The target is an acyl carrier protein from Opitutaceae.

Target sequence: MSELDTNPPPANNSASAGDDDAKIRADLRRCSPATIEAALAWRNTADASHLPAIVIGIVQRFSDPDLRPKLDAPDADNLRLIDDLGIDSLTMMEIVMLVEEVTRMSISNEELRYLRSIGDIKTFIDCKARGIPPPPPPHATPRRRPTPGIDADSAAVSLSRPSHFA

Starting binder sequence: MTKRELLDLIEEKIPRLDDLSPEVLSALAAEVRAAAGDDPDLQYLARAFEAFIFFQPPPSEEGYSPAAVANIKARLRAVVRRLQQ

Structure prediction before any mutation:
């Protein structure tokens, strides 16, 4: 695990491209044709210039239809995922999983907490594509809610295996 | 804990998701992850609980709105029920 010594150059291998293309089209079947084309181009050329269109197209697919045009605007990078697009944690996770699948990248929990805007996702994906660490965002907001106290631990004890199933 | 027992527990906790402290949510995510092994569906659920902890509104809003929480609960229930088939 420590080395996958598989850092081949970005591949344009035509022999397997048909199966990969079909999977990309299936995964992105609810996205626009432009999004699919950008994903195919990225997978076949490793040209990072396609990554913004992939991100925008996937976010659009998961956005309410009345919000989708905001993602085409010139200031789309400033759109906040929660406050402007109404994306909740599950939708964000689904976006991330599809982006990971299409781009062949991993987004960890630590990295997820820094993604607050469309621009943050684009910068993160660009850095991953270049093999450099993404810059830390100016402000990360970890999940926090008022704690009712340790009584929730009684439920957690029930959760955590009272030696048998609960 | 078995996968079935864990899914039953998760389904029980979902209605009170927004009443759980971050410490309890982290423990729940850890239990799901410990039980998941290589199961991608349970890994998905663990990620979902972690995303609920880490991807939230700015502090000025005290957390997700009631409507957002209801959507999260409904979607988590749908995932759990799909896994229980």
């Amino acid at each position: 695990m420590s080395e996958l010594d598989t850092n081949p150059p970005p591949a344009n291998n035509s022999a397997s491209a048909g199966d990969d293309d079909a999977k990309i089209r299936a995964d992105l079947r609810r996205c626009s044709p432009a999004t699919i084309e950008a994903a195919l181009a990225w997978r076949n050329t490793a040209d990072a210039s396609h990554l913004p269109a992939i991100v925008i197209g996937i976010v659009q697919r998961f956005s309410d239809p009345d919000l989708r045009p905001k993602l085409d605007a010139p200031d789309a990078d400033n759109l906040r995922l929660i406050d402007d697009l109404g994306i909740d944690s599950l939708t964000m996770m689904e976006i991330v999983m599809l982006v990971e699948e299409v781009t062949r990248m991993s987004i960890s929990n630590e990295e997820l907490r820094y993604l607050r805007s469309i621009g943050d996702i684009k910068t993160f994906i660009d850095c991953k594509a270049r093999g450099i660490p993404p810059p830390p965002p100016p402000h990360a907001t970890p999940r926090r809610r008022p704690t009712p106290g340790i009584d929730a631990d009684s439920a957690a004890v029930s959760l955590s295996r009272p030696s048998h199933f609960a | 804990m078995t996968k079935r027992e864990l899914l039953d527990l998760i389904e029980e906790k979902i209605p009170r998701l927004d009443d759980l402290s971050p410490e309890v949510l982290s423990a729940l995510a850890a239990e799901v992850r410990a039980a998941a092994g290589d199961d991608p569906d349970l890994q998905y659920l663990a990620r979902a609980f972690e995303a609920f902890i880490f991807f939230q509104p700015p502090p000025s809003e005290e957390g997700y709105s009631p409507a957002a929480v209801a959507n999260i609960k409904a979607r988590l229930r749908a995932v759990v029920r799909r896994l229980q088939q």

Every structure and every effect on binding described here is predicted by computation, and none has been measured.

The first trial, Glu31Tyr+Ile72Leu, is predicted to bind far worse than the starting design. Glu31, in the binder's second helix, has no lasting contact with the target, whereas Ile72, in the fourth helix, rests against the target's Asp88 and Leu90. The variant cannot be placed on the target reliably, so there are no new contacts to inspect. Leucine is as greasy as isoleucine but branches farther from the backbone, which might spoil the fit against Leu90. The tyrosine could equally be responsible.

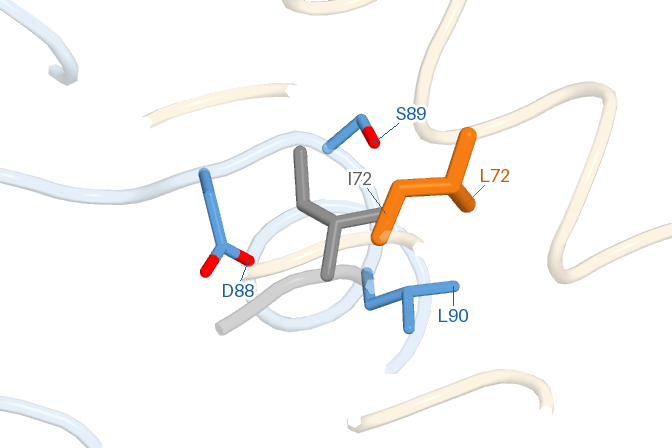
Ile72Leu, laid onto the earlier pose near the target's Asp88, Ser89 and Leu90, with the old side chain gray, the new one orange and target residues blue. These views use one predicted model apiece and draw its polar contacts as dashes; only those that persist from model to model count as bonds in the text.

With Leu17Ile+Phe55Ala, the design is also predicted to bind far worse, and its position on the target becomes uncertain. The binder's Leu17 hydrogen-bonds to the backbone of the target's Arg145, or through its own backbone, so the side chain may matter little there. Phe55, in the loop after the third helix, lies against the target's Leu81, Ile82, Ile87, Asp88, Ser89 and Met92. Alanine's methyl group cannot fill this largely hydrophobic pocket. That makes the lost ring the likelier cause, although the pair does not isolate it.

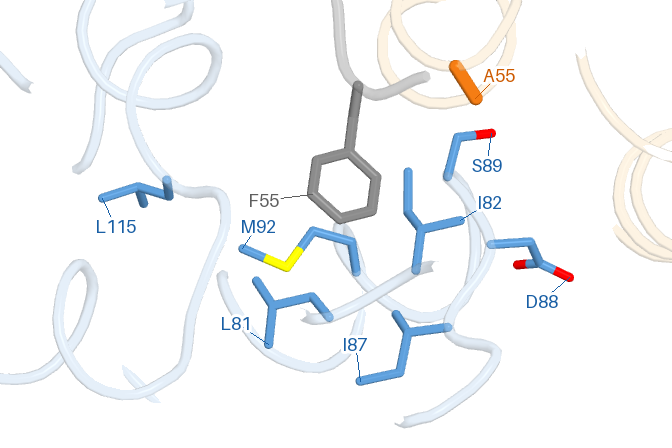
Phe55Ala, laid onto the earlier pose among target residues including Leu81, Ile82, Ile87 and Met92.

Pro59Ala is predicted to bind better and becomes the best design so far. The proline, in the same binder loop, leans on the target's Thr141, while the alanine only grazes Arg144. The binder also settles differently: its Phe54 gains contact with the target's Glu110, and its Tyr44 loses contact with Met97. Since the alanine itself touches so little, the benefit may come from freeing a backbone that proline held rigid.

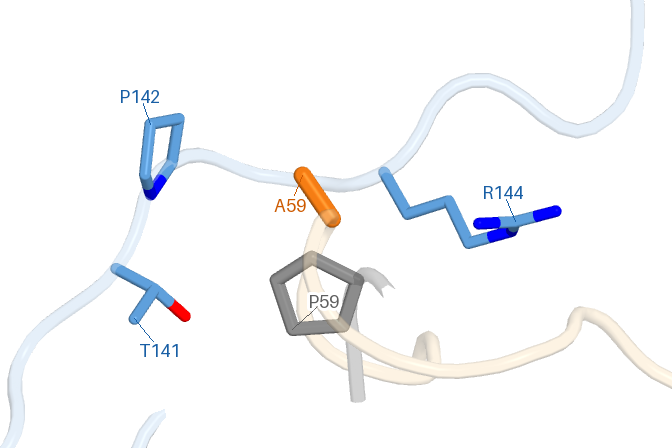
Pro59Ala beside the target's Thr141, Pro142 and Arg144.

Glu12Lys+Pro58Ala gives a design predicted to bind far worse than the best design so far. Position 12, in the binder's first helix, makes no steady contact with either charge. Pro58 sits against the target's Arg116, which the alanine only brushes, and the binder shifts. The lost packing or a looser loop could be to blame, as could the charge reversal. Neighbouring prolines need not play the same role.

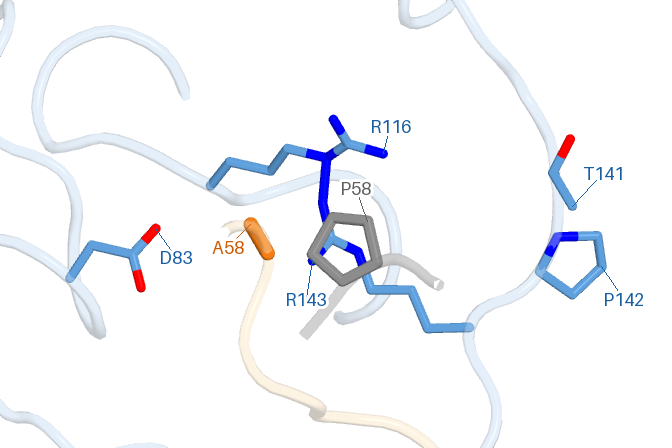
Pro58Ala with target residues including Asp83, Arg116 and Thr141.

The prediction for Ser21Asp+Leu25Phe is much worse binding, with no dependable placement on the target. Neither the binder's Ser21, in a loop, nor its Leu25, in the second helix, has a steady target contact to lose, so the contacts do not explain the result. An added charge and a bulkier side chain might disturb the binder's own structure.

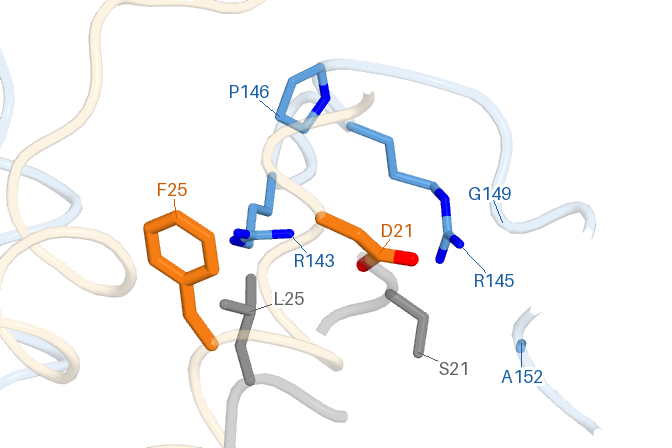
Ser21Asp+Leu25Phe, laid onto the earlier pose near target residues including Arg143, Arg145 and Pro146.

Glu61Pro is predicted to bind far worse. Glu61, in the binder loop between the third and fourth helices, lies close to the target's Asp83, and their negative charges should repel. Yet the proline variant has no reliable bound arrangement. Proline removes a backbone hydrogen-bond donor and restricts the chain's shape, which may cost more than relieving the repulsion gains.

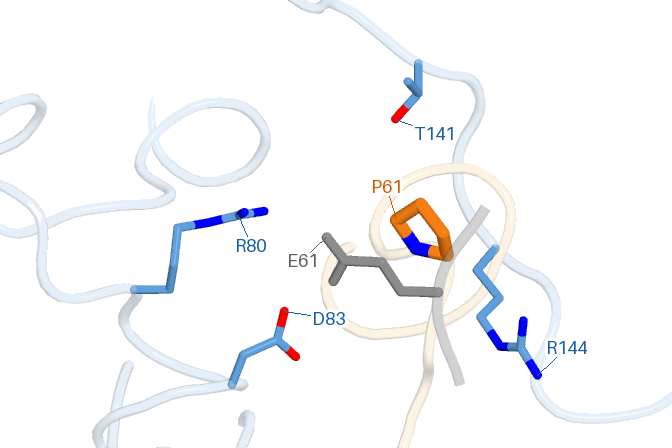
Glu61Pro, laid onto the earlier pose near the target's Arg80, Asp83, Thr141 and Arg144.

For Ile53Tyr, the design is predicted to bind worse. Ile53, in the binder's third helix, has no regular partner on the target, while the tyrosine reaches Arg145. Aromatic rings often lie well against arginine, but this added contact brings no net gain. Perhaps isoleucine is better suited to supporting the binder's own helix.

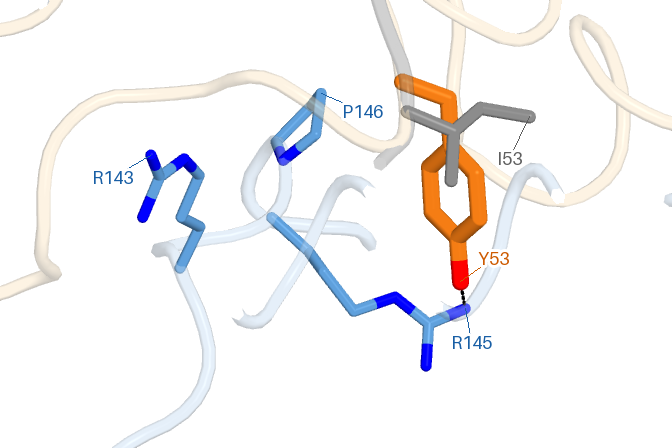
Ile53Tyr beside the target's Arg143, Arg145 and Pro146.

Glu62Gly is predicted to bind far worse, and the complex loses its well-defined arrangement. The binder's Glu62 has no persistent target contact, so no lost interaction accounts for this. Glycine allows many backbone shapes and may leave the loop too mobile to present its other residues.

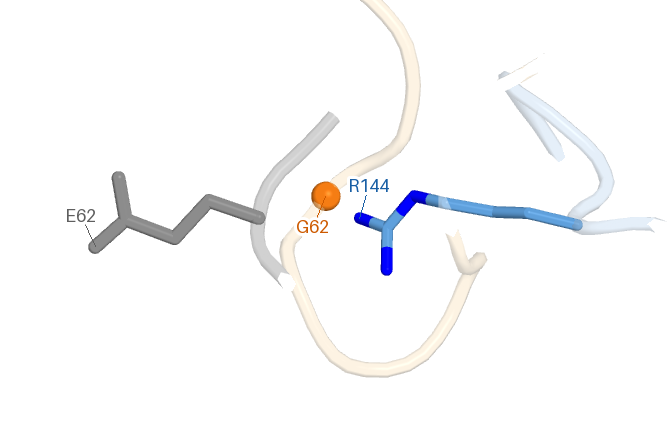
Glu62Gly, laid onto the earlier pose near the target's Arg144.

Phe54Tyr+Phe55Trp is predicted to bind better, and both replacements join Pro59Ala in the best design so far. At the end of the binder's third helix, Phe54 lies against the target's Asn109, Glu110 and Arg113. As the binder shifts, the tyrosine keeps Asn109 and Arg113 but leaves Glu110. Trp55 retains the phenylalanine's contacts with Leu81, Ile82, Ile87, Asp88, Ser89, Met92 and Leu112, and adds a hydrogen bond to the backbone of Leu115. Tryptophan offers both a broad hydrophobic face and a ring NH that can donate such a bond. This is a plausible source of the gain, though the tyrosine may share the credit.

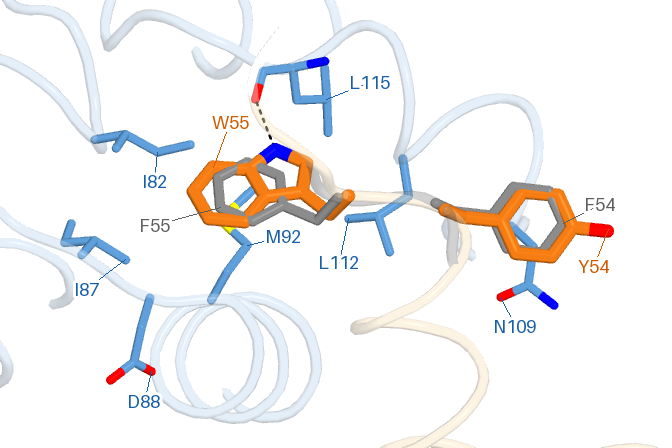
Phe54Tyr+Phe55Trp with target residues including Ile82, Met92, Asn109, Leu112 and Leu115.

Much worse binding is predicted for Ser26Ala+Gln56Pro. Position 26, in the binder's second helix, has no steady contact before or after. Gln56 has none in this design either, and the proline only skims the target's Ile82. The binder moves, taking its Glu61 away from the target's Asp83, but that apparent relief does not rescue the variant. A proline directly after Trp55 may distort the backbone that holds the ring in place.

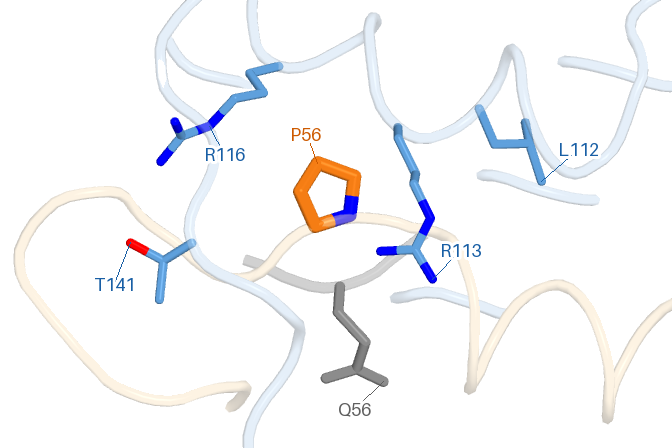
Gln56Pro near the target's Leu112, Arg113, Arg116 and Thr141, with the old binder laid onto the new pose.

Tyr54Gln on its own is predicted to bind far worse. The binder's Tyr54 rests on the target's Asn109 and Arg113, and with glutamine there is no trustworthy model of the complex. A polar side chain might seem a good match for these polar partners. However, both phenylalanine and tyrosine support a defined interface here, which suggests that a flat, rigid ring is what counts.

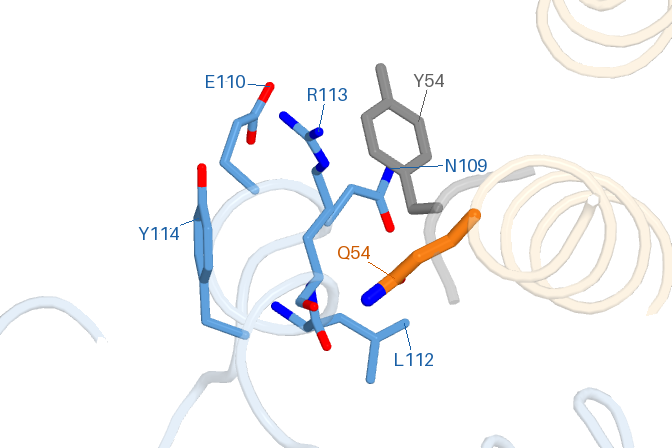
Tyr54Gln, laid onto the earlier pose near target residues including Asn109, Glu110 and Arg113.

The pair Gln56Pro+Asn71Tyr is predicted to bind far worse. This time Pro56 sits against the target's Ile82, where the glutamine had no steady contact. Position 71, in the binder's fourth helix, only grazes Asp88 with either side chain. As the binder shifts, its Pro57 meets the target's Arg116 and its Pro58 meets Arg113, while its Tyr64 leaves Ile82. New contacts can thus accompany a poorer prediction, and either replacement could be the cause.

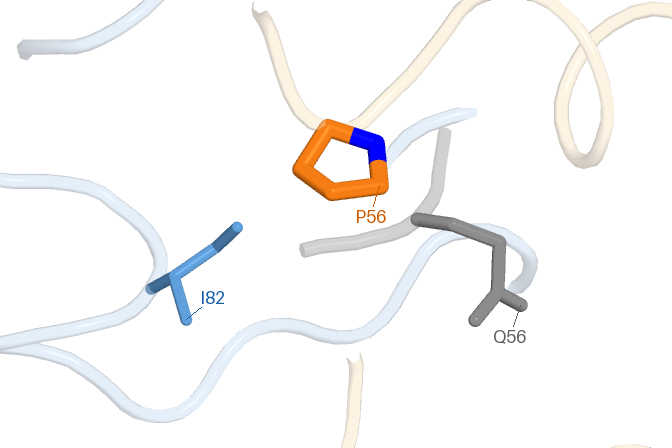
Gln56Pro beside the target's Ile82.

With Phe52Met, the design is predicted to bind worse. Phe52, in the binder's third helix, makes only glancing contact with the target's Ser89. Methionine does the same and also brushes Ala166, with a shift of the binder. Such faint contacts explain little, but the ring may brace this helix better than a flexible chain can.

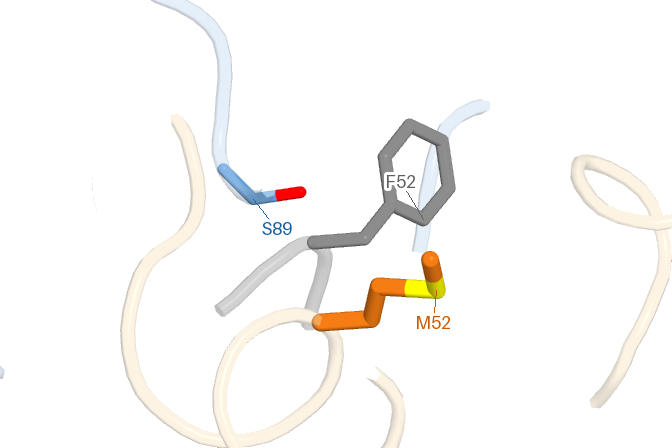
Phe52Met beside the target's Ser89.

Asn71Tyr alone is predicted to bind far worse. The binder's asparagine only just reaches the target's Asp88, and the tyrosine variant has no well-defined position. This replacement is therefore enough to produce a large predicted loss without Gln56Pro. A bulky ring may be awkward at this edge of the interface, although the contacts show no clear reason.

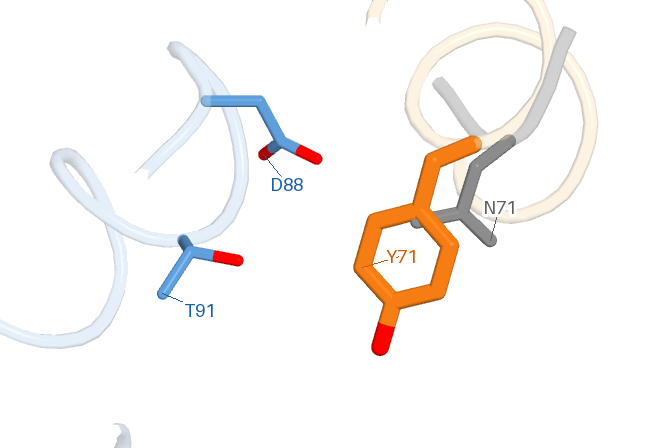
Asn71Tyr, laid onto the earlier pose near the target's Asp88 and Thr91.

Glu61Pro+Glu62Gly is predicted to bind worse. In the best design so far, the binder's Glu61 forms a salt bridge with the target's Arg80 while lying against the like-charged Asp83, which Glu62 also touches lightly. Neither new residue keeps a steady contact, and the binder shifts. Here the glutamate has an attractive partner as well as a repulsive one, and proline gives up both.

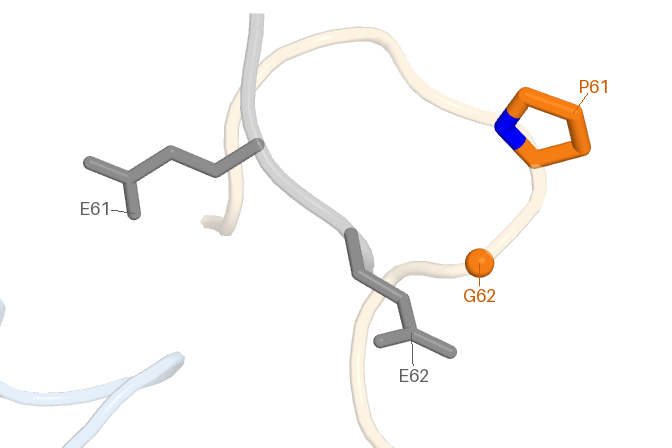
Glu61Pro+Glu62Gly, with the old binder laid onto the new pose and no target residue close enough to draw.

Glu61Pro+Leu83Gln is likewise predicted to bind worse. The proline again loses the target's Arg80 and Asp83. The binder's own position 83, in its fourth helix, has no lasting target contact as leucine or glutamine. The binder moves, and its Tyr64 comes away from the target's Ile82. The shared proline is a reasonable suspect, but the glutamine's contribution is unknown.

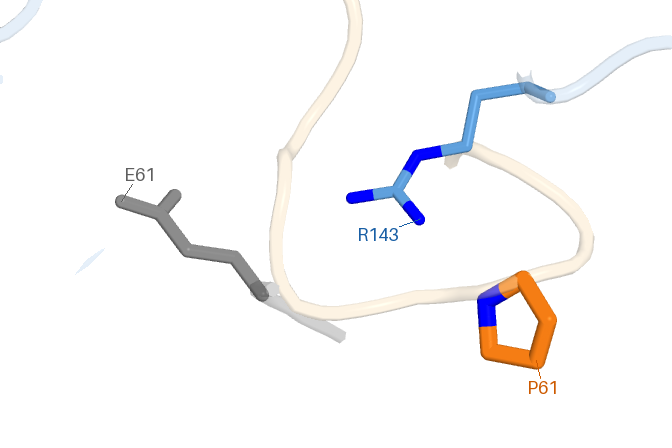
Glu61Pro near the target's Arg143, with the old binder laid onto the new pose.

Ser60Pro+Ala74Ser is predicted to bind better, and both replacements are carried into the best design so far. Neither position 60, in the binder's loop, nor position 74, in its fourth helix, has a steady target contact before or after. The binder does shift, but the contacts leave the gain unexplained. Proline at 60 might hold the loop in a useful shape, though its effect cannot be separated from that of the serine.

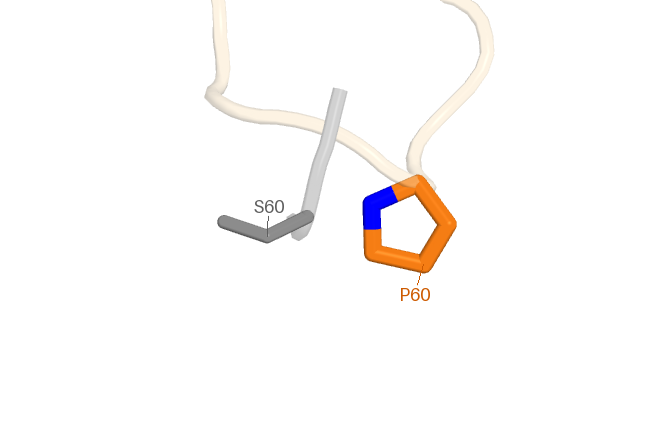
Ser60Pro, with the old binder laid onto the new pose and no target residue close enough to draw.

Made in this updated design, Glu61Pro is predicted to bind far worse. The binder's Glu61 is near the target's Asp83, with no salt bridge to Arg80 now, and the proline has no steady contact. The binder shifts, and its Ala48 loses contact with the target's Met93. Because proline at 61 fares poorly whether or not there is a salt bridge to lose, an unsuitable backbone shape is the more consistent explanation.

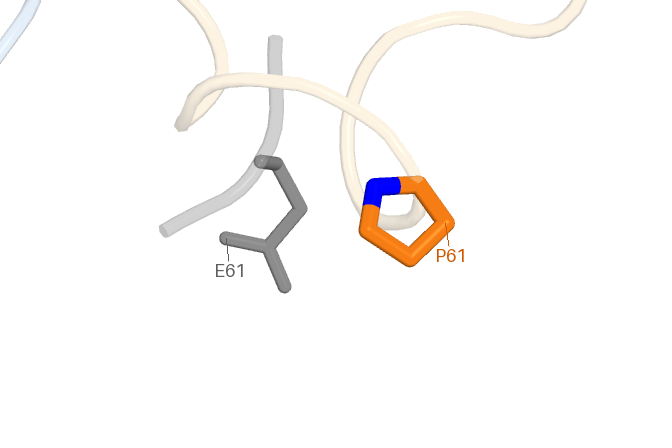
Glu61Pro, with the old binder laid onto the new pose and no target residue near enough to be shown.

The best design overall carries Phe54Tyr+Phe55Trp+Pro59Ala+Ser60Pro+Ala74Ser. It is predicted to bind far better than the starting design, and its interface is modelled with confidence.

Final binder sequence: MTKRELLDLIEEKIPRLDDLSPEVLSALAAEVRAAAGDDPDLQYLARAFEAFIYWQPPAPEEGYSPAAVANIKSRLRAVVRRLQQ

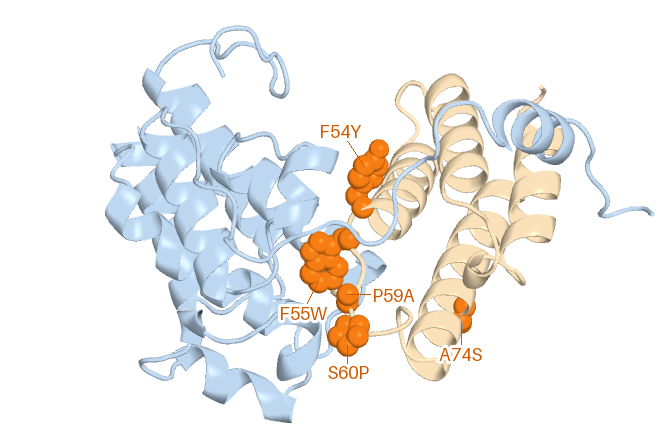
The whole final complex, with the target pale blue, the binder pale orange and the side chains that differ from the start shown as orange spheres.

For this target, the predictions favor a large aromatic side chain at binder position 55. Tryptophan there fills the pocket lined by the target's Leu81, Ile82, Ile87, Met92 and Leu112 and hydrogen-bonds to the backbone of Leu115. They also favor an aromatic ring at position 54, against Asn109 and Arg113.

The rest of the modelled interface combines hydrophobic packing with polar pairing, mostly at positions the trials leave untested. The binder's Tyr44, Arg47, Ala48 and Ala51 cover the target's Met93, while Tyr44, Ile72, Arg75 and Leu76 surround Leu90. Binder arginines answer the acidic surface: Arg47 pairs with Glu100, and Arg75 with Asp88 and Glu94. Hydrogen bonds link the binder's Tyr44 to Glu94, Glu50 to Asn109 and Tyr64 to the backbone of Ser89.

In the binder's loop, the predictions favor alanine over proline at 59, accept proline at 60 alongside serine at 74, and favor keeping glutamates at 61 and 62 despite the target's nearby Asp83. They argue against proline at 61, glycine at 62, glutamine at 54, methionine at 52 and tyrosine at 53 or 71. Alanine at 55 or 58 and proline at 56 also look best avoided, although each appears only alongside another replacement.